Student: The target is a DUF2383 domain-containing protein from Pseudomonadota.

Target sequence: MNNDNNIEVLQDVTAKLIDSCEGYQMCADIVEDNMTLKNEFLQRKNNRNILVNDFKAKIASLGGEVKDSGSAAGALHRGYTNFVNIFKDDEEAAVDALDDGEEYLAEFIEKKRKEDGLTADTLTLLNKAHASAKAGERFADFLDD

Starting minibinder: MNENVQKLLDRALAVKEYQKENGLEDDGESFILAMIRSGLRFLKRKGARESAREALRIVFGEN

Predicted starting complex, target first:
Amino acid sequence: MNNDNNIEVLQDVTAKLIDSCEGYQMCADIVEDNMTLKNEFLQRKNNRNILVNDFKAKIASLGGEVKDSGSAAGALHRGYTNFVNIFKDDEEAAVDALDDGEEYLAEFIEKKRKEDGLTADTLTLLNKAHASAKAGERFADFLDD
Amino acid sequence: MNENVQKLLDRALAVKEYQKENGLEDDGESFILAMIRSGLRFLKRKGARESAREALRIVFGEN
Repeated sequence: MNNDNNIEVLQDVTAKLIDSCEGYQMCADIVEDNMTLKNEFLQRKNNRNILVNDFKAKIASLGGEVKDSGSAAGALHRGYTNFVNIFKDDEEAAVDALDDGEEYLAEFIEKKRKEDGLTADTLTLLNKAHASAKAGERFADFLDD
Repeated sequence: MNENVQKLLDRALAVKEYQKENGLEDDGESFILAMIRSGLRFLKRKGARESAREALRIVFGEN
């Protein structure tokens, strides 16, 4: 019983981190003609994926099932193209969407950090993911100028 | 209803239905749904006010 809640919490947050990587890809597609901003979004996606891999490695070390390396939002949602097309070249819309997404992610992690029975290693990963989400919010606020 | 608002509404409803059918409901939101809500609020500010307000009410309970 000692690892069950840690595995579940890590799995839940991993799924949300993977979703956020797809969100950054959607926004990179929205702003594809602004290479500076596109590259910033892709760099943040790549940094988020490193964190996803850290979570997956920890889950595996606890004996948990590592799932869903293939559950990209784009593969599950026909509306991916609609969102990109509606807001194409609208940098403000992309930034606003990422800000709200990162706010959701940070709040989700805050709730998960309060669950009982979490080890120091699990909490370290959750705090790292939370810092990543908060950094995403600060990046979005900076660009909102 | 504004065409772009309708597309976002349809996508948000489809995401919620997919989550429900697959047992993926967490807290009734997701990163992608938060982005759609932001997109609806953006369209509301840009002139599709009544359409976007209605879509936000239908999907997110927002007024």

Tutor: Every structure and every effect on binding here is computed rather than measured.

Student: The first candidate changes the binder's F to W at position 31 and K to R at position 46, both in helix 2. F31 rests against target D19, S20, G23, L98, G101, E102 and L105, while K46 grazes E92. Do these edits damage predicted binding?

Tutor: They do, so the starting design remains the template, the best so far on which edits are made. W31 gains target Y104 and a hydrogen bond to G101's backbone but loses D19 and L105. R46 forms a salt bridge with D90. Tryptophan may be too bulky here, though neither edit is isolated.

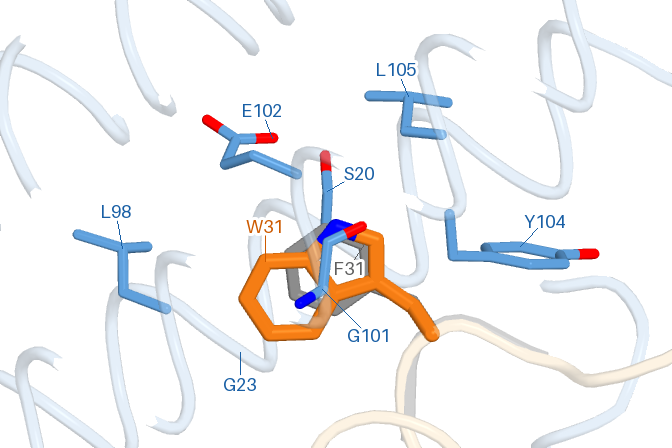
F to W at position 31 near target S20, G101 and Y104, with the old side chain gray, the new one orange and target residues blue. Each close-up shows one of several predicted models, with close polar atoms joined by dashes; some don't hold up in repeat predictions, and the text doesn't count them.

Student: Does G to A at position 39 weaken binding? This helix 2 glycine only brushes target F87.

Tutor: Yes, predicted binding falls sharply, and the edit is dropped. Alanine presses against F87. Glycine probably lets the helix lie close to the target, where even a methyl group gets in the way.

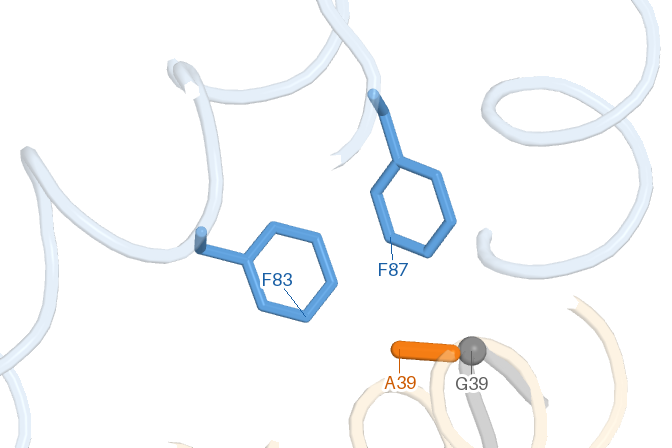
G to A at position 39, beside target F83 and F87.

Student: Suppose we introduce F to R at position 42 and K to R at position 46. F42 lies against target F87, D90, E92 and A93, and K46 just reaches E92. What happens?

Tutor: Predicted binding increases, and this becomes the template. R42 keeps those neighbors and forms salt bridges with D90, E92 and D96, while R46 touches F87 and pairs with D90. Positive charge likely suits this acidic patch, though the credit belongs to the pair.

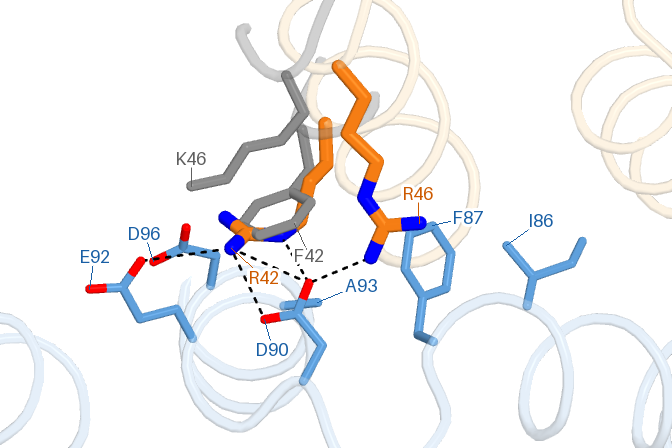
F to R at position 42 and K to R at position 46, with target F87, D90, E92 and D96.

Student: Is G to I at position 39, where glycine skims target F87, predicted to strengthen or weaken binding?

Tutor: To weaken it greatly, so glycine stays. Isoleucine touches target F83, F87 and A97, but as with alanine, added contact doesn't help. Both results suggest there is no room for a side chain.

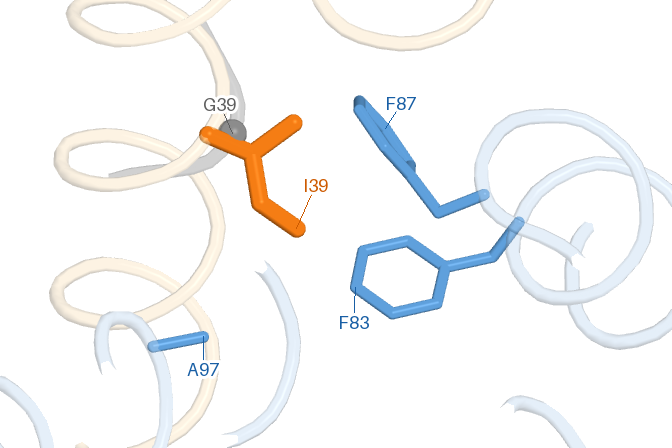
G to I at position 39, among target F83, F87 and A97.

Student: Assess whether I to Y at position 36 with R to K at position 42 damages binding. I36 grazes target F83, while R42 touches F87 and A93 and bridges to D90, E92 and D96.

Tutor: It doesn't; predicted binding is stable, and without a gain the template stays. Y36 settles against F83, and K42 keeps the bridges to E92 and D96. Lysine seems able to supply the positive charge too.

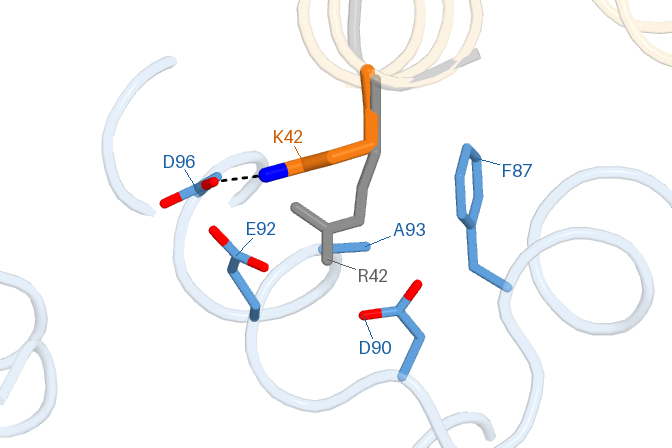
R to K at position 42, near target D90, E92 and D96.

Student: Does M to V at position 35 weaken binding? This helix 2 methionine meets target G23, F83 and A97.

Tutor: Yes, in the prediction, so methionine stays. Valine keeps F83 and A97 and trades G23 for M26, while binder L8 loses target F83 and F87. A short, branched side chain may fill this hydrophobic space less well and disturb the packing nearby.

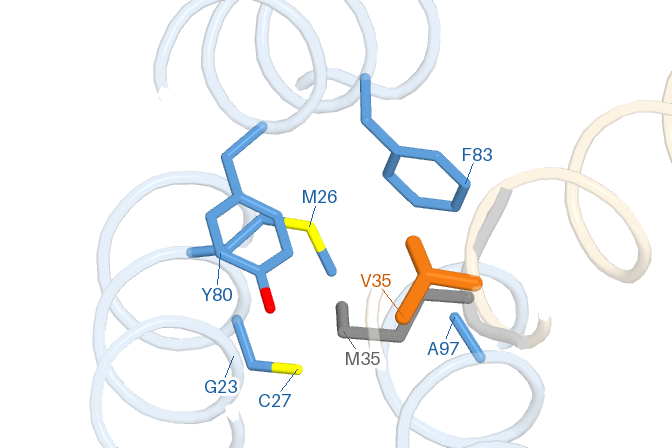
M to V at position 35, with target G23, M26, F83 and A97.

Student: What happens with R to F at position 11? In helix 1, R11 rests only on target G79.

Tutor: Predicted binding increases, and the edit joins the template. F11 nestles among target M26, L76, G79, Y80 and F83. That largely nonpolar surface probably suits a hydrophobic side chain better than a charged one.

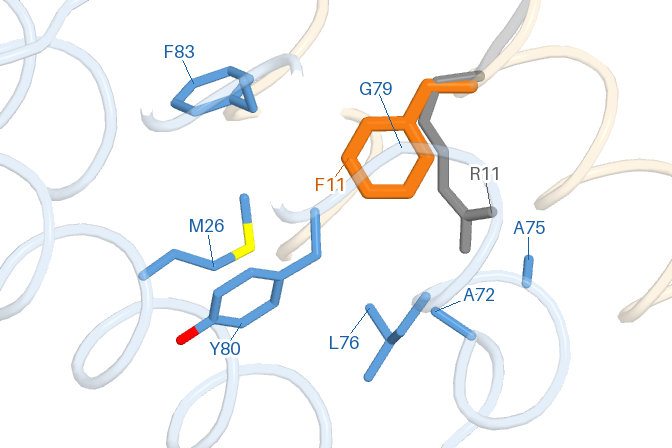
R to F at position 11, with target M26, L76, G79, Y80 and F83.

Student: Is F to A at position 31 predicted to strengthen or weaken binding? The ring now touches target D19, S20, G23, L98, G101 and E102.

Tutor: Neither; it stays about the same, and F31 is kept. Alanine reaches only D19, S20 and G101. Despite its many neighbors, the ring appears dispensable, which the contacts alone don't explain.

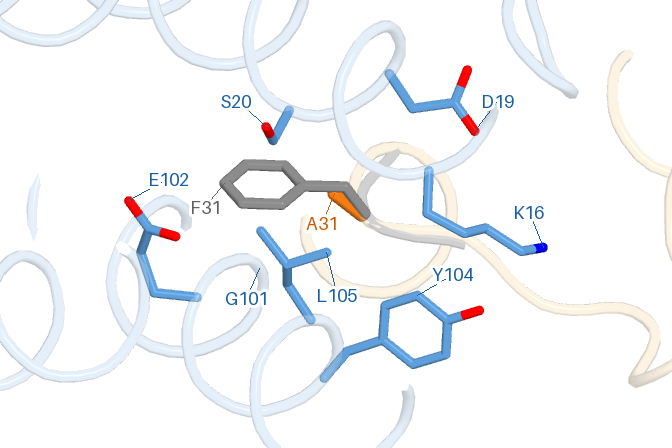
F to A at position 31, near target D19, S20 and G101.

Student: Assess whether V to Y at position 15 with F to I at position 31 damages binding. V15, in helix 1, sits on target A72 and A75, and F31 has the contacts just described.

Tutor: It doesn't; modelled binding holds, and the template is unchanged. Y15 hydrogen bonds to target D19 and touches A72 and L76. I31 keeps D19, S20 and G101 and adds K16, Y104 and L105. Position 31 again seems to accept a smaller nonpolar residue.

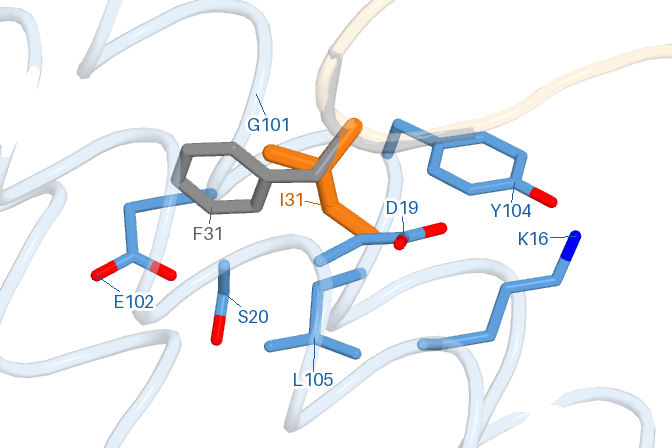
F to I at position 31, with target K16, D19, S20, Y104 and L105.

Student: Does Q to W at position 19 weaken binding? Q19, in helix 1, touches and hydrogen bonds to target S71.

Tutor: No, predicted binding looks unaffected, and glutamine stays. Tryptophan also lies on S71, bonding to its backbone. The larger ring finds no further partner, which may be why it adds nothing.

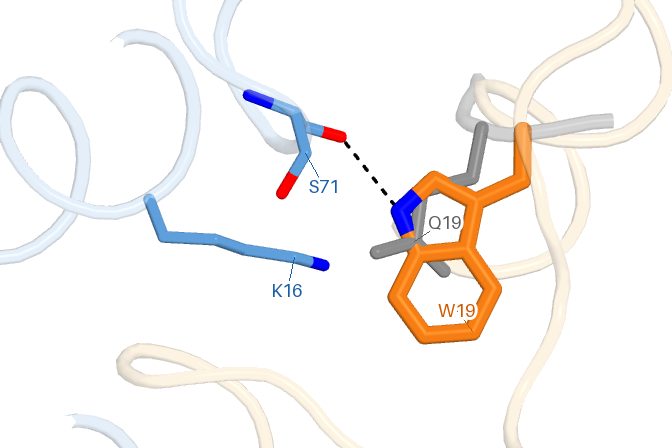
Q to W at position 19, with target K16 and S71.

Student: Suppose we introduce F to Y at position 11 and A to L at position 14. F11 meets target M26, L76, G79, Y80 and F83, and A14 touches R78. What happens?

Tutor: Predicted binding stays put, as does the template. Y11 keeps the same neighbors, and L14 contacts L76 instead of R78. The ring's hydrophobic packing seems preserved, with no new bond from the hydroxyl.

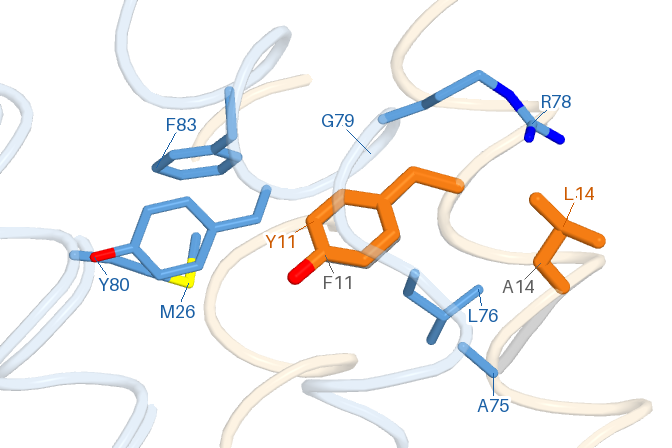
F to Y at position 11 and A to L at position 14, near target L76, R78, Y80 and F83.

Student: Is A to R at position 34 with R to L at position 45 predicted to strengthen or weaken binding? In helix 2, A34 rests on target D100 and R45 hardly reaches D96.

Tutor: Neither, so both edits are left out. R34 touches D100 and Y104 and forms salt bridges with target E103 and E107, while L45 has no lasting contact. Those bridges may be too exposed to water to help, or the two edits may cancel.

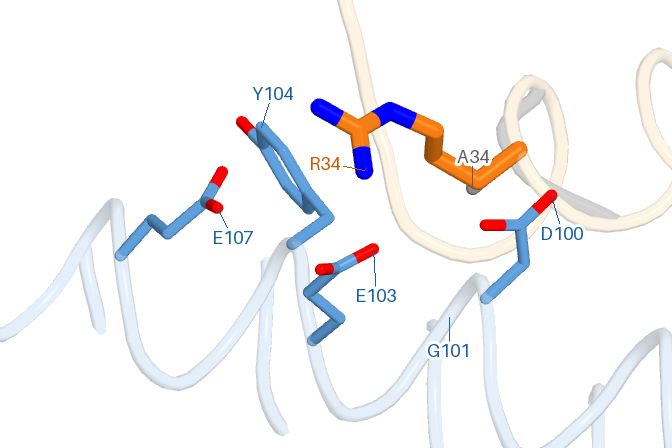
A to R at position 34, with target D100, E103, Y104 and E107.

Student: Assess whether F to R at position 31 with R to I at position 46 damages binding. F31 lies among target D19, S20, G23, L98, G101 and E102, and R46 pairs with D90.

Tutor: It does; predicted binding suffers, and neither edit is kept. R31 bridges to target E102 but comes close to the like-charged R48, and I46 loses touch with the target. Repulsion, the lost D90 bridge or both could be responsible.

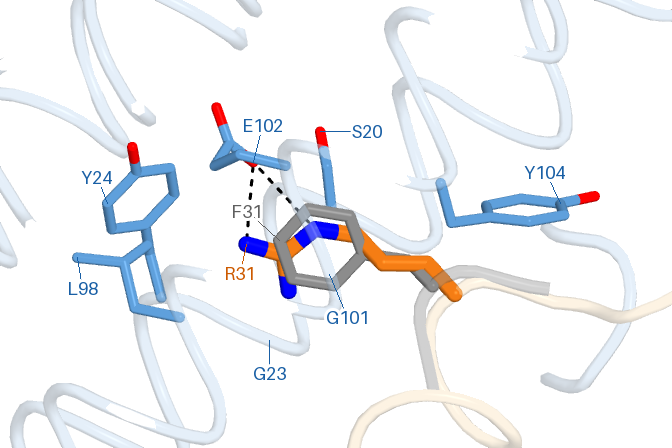
F to R at position 31, near target S20, G101, E102 and Y104.

Student: Does A to D at position 14 with D to W at position 26 weaken binding? A14 touches target R78. D26, in the binder's loop, meets F108 and pairs with K112, but sits near the like-charged D12.

Tutor: No, computed binding looks unaffected, and the template stands. D14 forms a salt bridge with R78, while W26 makes no sustained contact. Gaining a bridge and relieving a repulsion may offset what the loop loses.

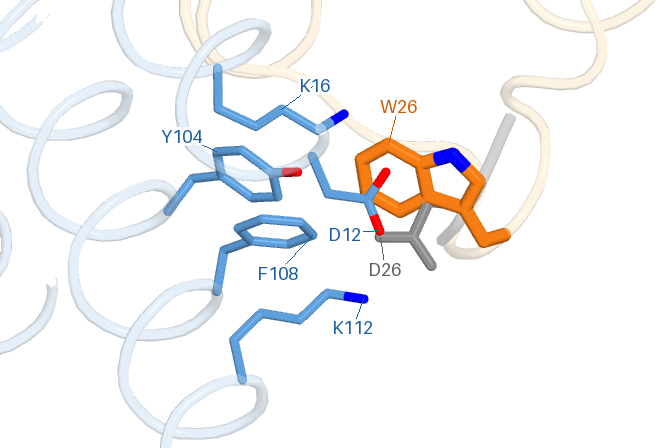
D to W at position 26, with target D12, F108 and K112.

Student: What happens with F to M at position 11 and E to D at position 29? F11 covers target M26, L76, G79, Y80 and F83. In the loop, E29 leans on Y104 and makes backbone hydrogen bonds to K16 and Y104.

Tutor: Predicted binding stays put, so neither is adopted. M11 touches only G79 and F83, and D29 loses the bond to Y104 while still resting on it. Position 11 may need hydrophobic character more than an aromatic ring.

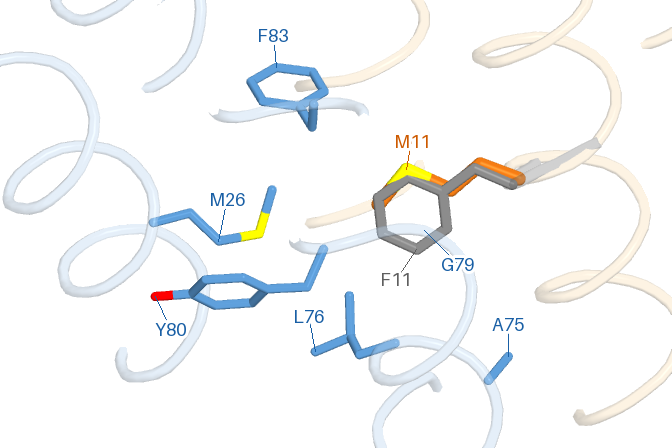
F to M at position 11, near target L76, G79, Y80 and F83.

Student: Is M to R at position 35 with L to E at position 43 predicted to strengthen or weaken binding? M35 contacts target G23, M26, F83 and A97, and L43 lies on F87.

Tutor: To weaken it severely, and both are discarded. R35 retains only A97, and E43 scarcely reaches I86 and F87. Placing charges against this hydrophobic surface is probably costly, though each edit's share is unknown.

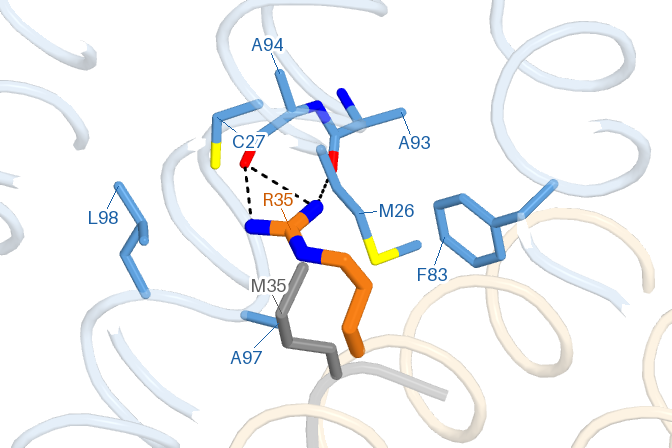
M to R at position 35, with target M26, F83 and A97.

Student: Assess whether N to Q at position 4 with K to M at position 7 damages binding. Early in helix 1, N4 touches target I86, and K7 touches N82 and I86.

Tutor: It doesn't; predicted binding is stable, and the template is retained. Both new residues keep the same partners, suggesting that lysine's charge matters little here.

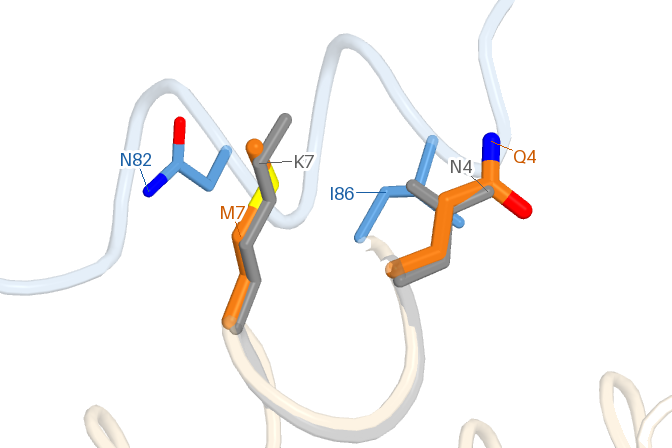
N to Q at position 4 and K to M at position 7, beside target N82 and I86.

Student: Does Y to H at position 18 weaken binding? Y18, in helix 1, lies along target S71, A72, A73 and G74.

Tutor: No, predicted binding looks unaffected, and tyrosine stays. Histidine only brushes S71 and A75, so the tyrosine's broader contact apparently contributes little.

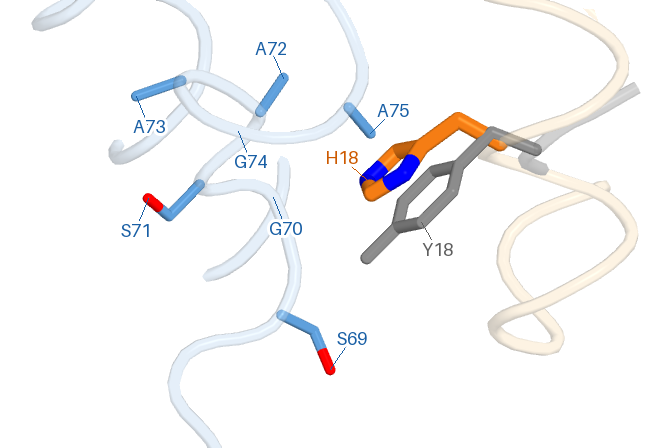
Y to H at position 18, along target S71 to A75.

Student: Which design is best overall?

Tutor: The template carrying R to F at position 11, F to R at position 42 and K to R at position 46. Its interface is modelled with confidence, and its predicted binding is far better than the starting design's.

Final sequence: MNENVQKLLDFALAVKEYQKENGLEDDGESFILAMIRSGLRRLKRRGARESAREALRIVFGEN

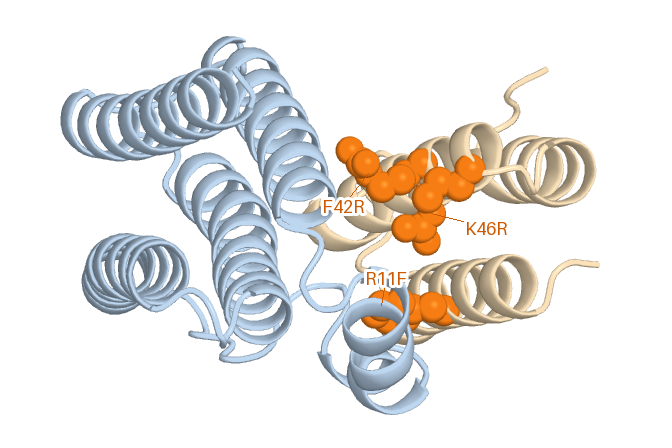
The final complex, with the target pale blue, the binder pale orange and side chains that differ from the start as orange spheres.

Student: What does this target want from a binder?

Tutor: The predictions favor a hydrophobic core with positive charge beside it. Binder position 11 suits phenylalanine against target M26, L76, Y80 and F83, with tyrosine or methionine tolerated in paired edits. Position 35 favors methionine against F83 and A97, and L8 and L43 add nonpolar contact with F87. Position 39 favors glycine. Positions 42 and 46 suit positive side chains facing target D90, E92 and D96.

Positions 18 and 19 look more forgiving, and position 31 accepts alanine or isoleucine, though candidates with tryptophan or arginine there fare worse. The predictions argue against adding a side chain at 39, shortening 35 to valine, and putting charges at 35 and 43 together.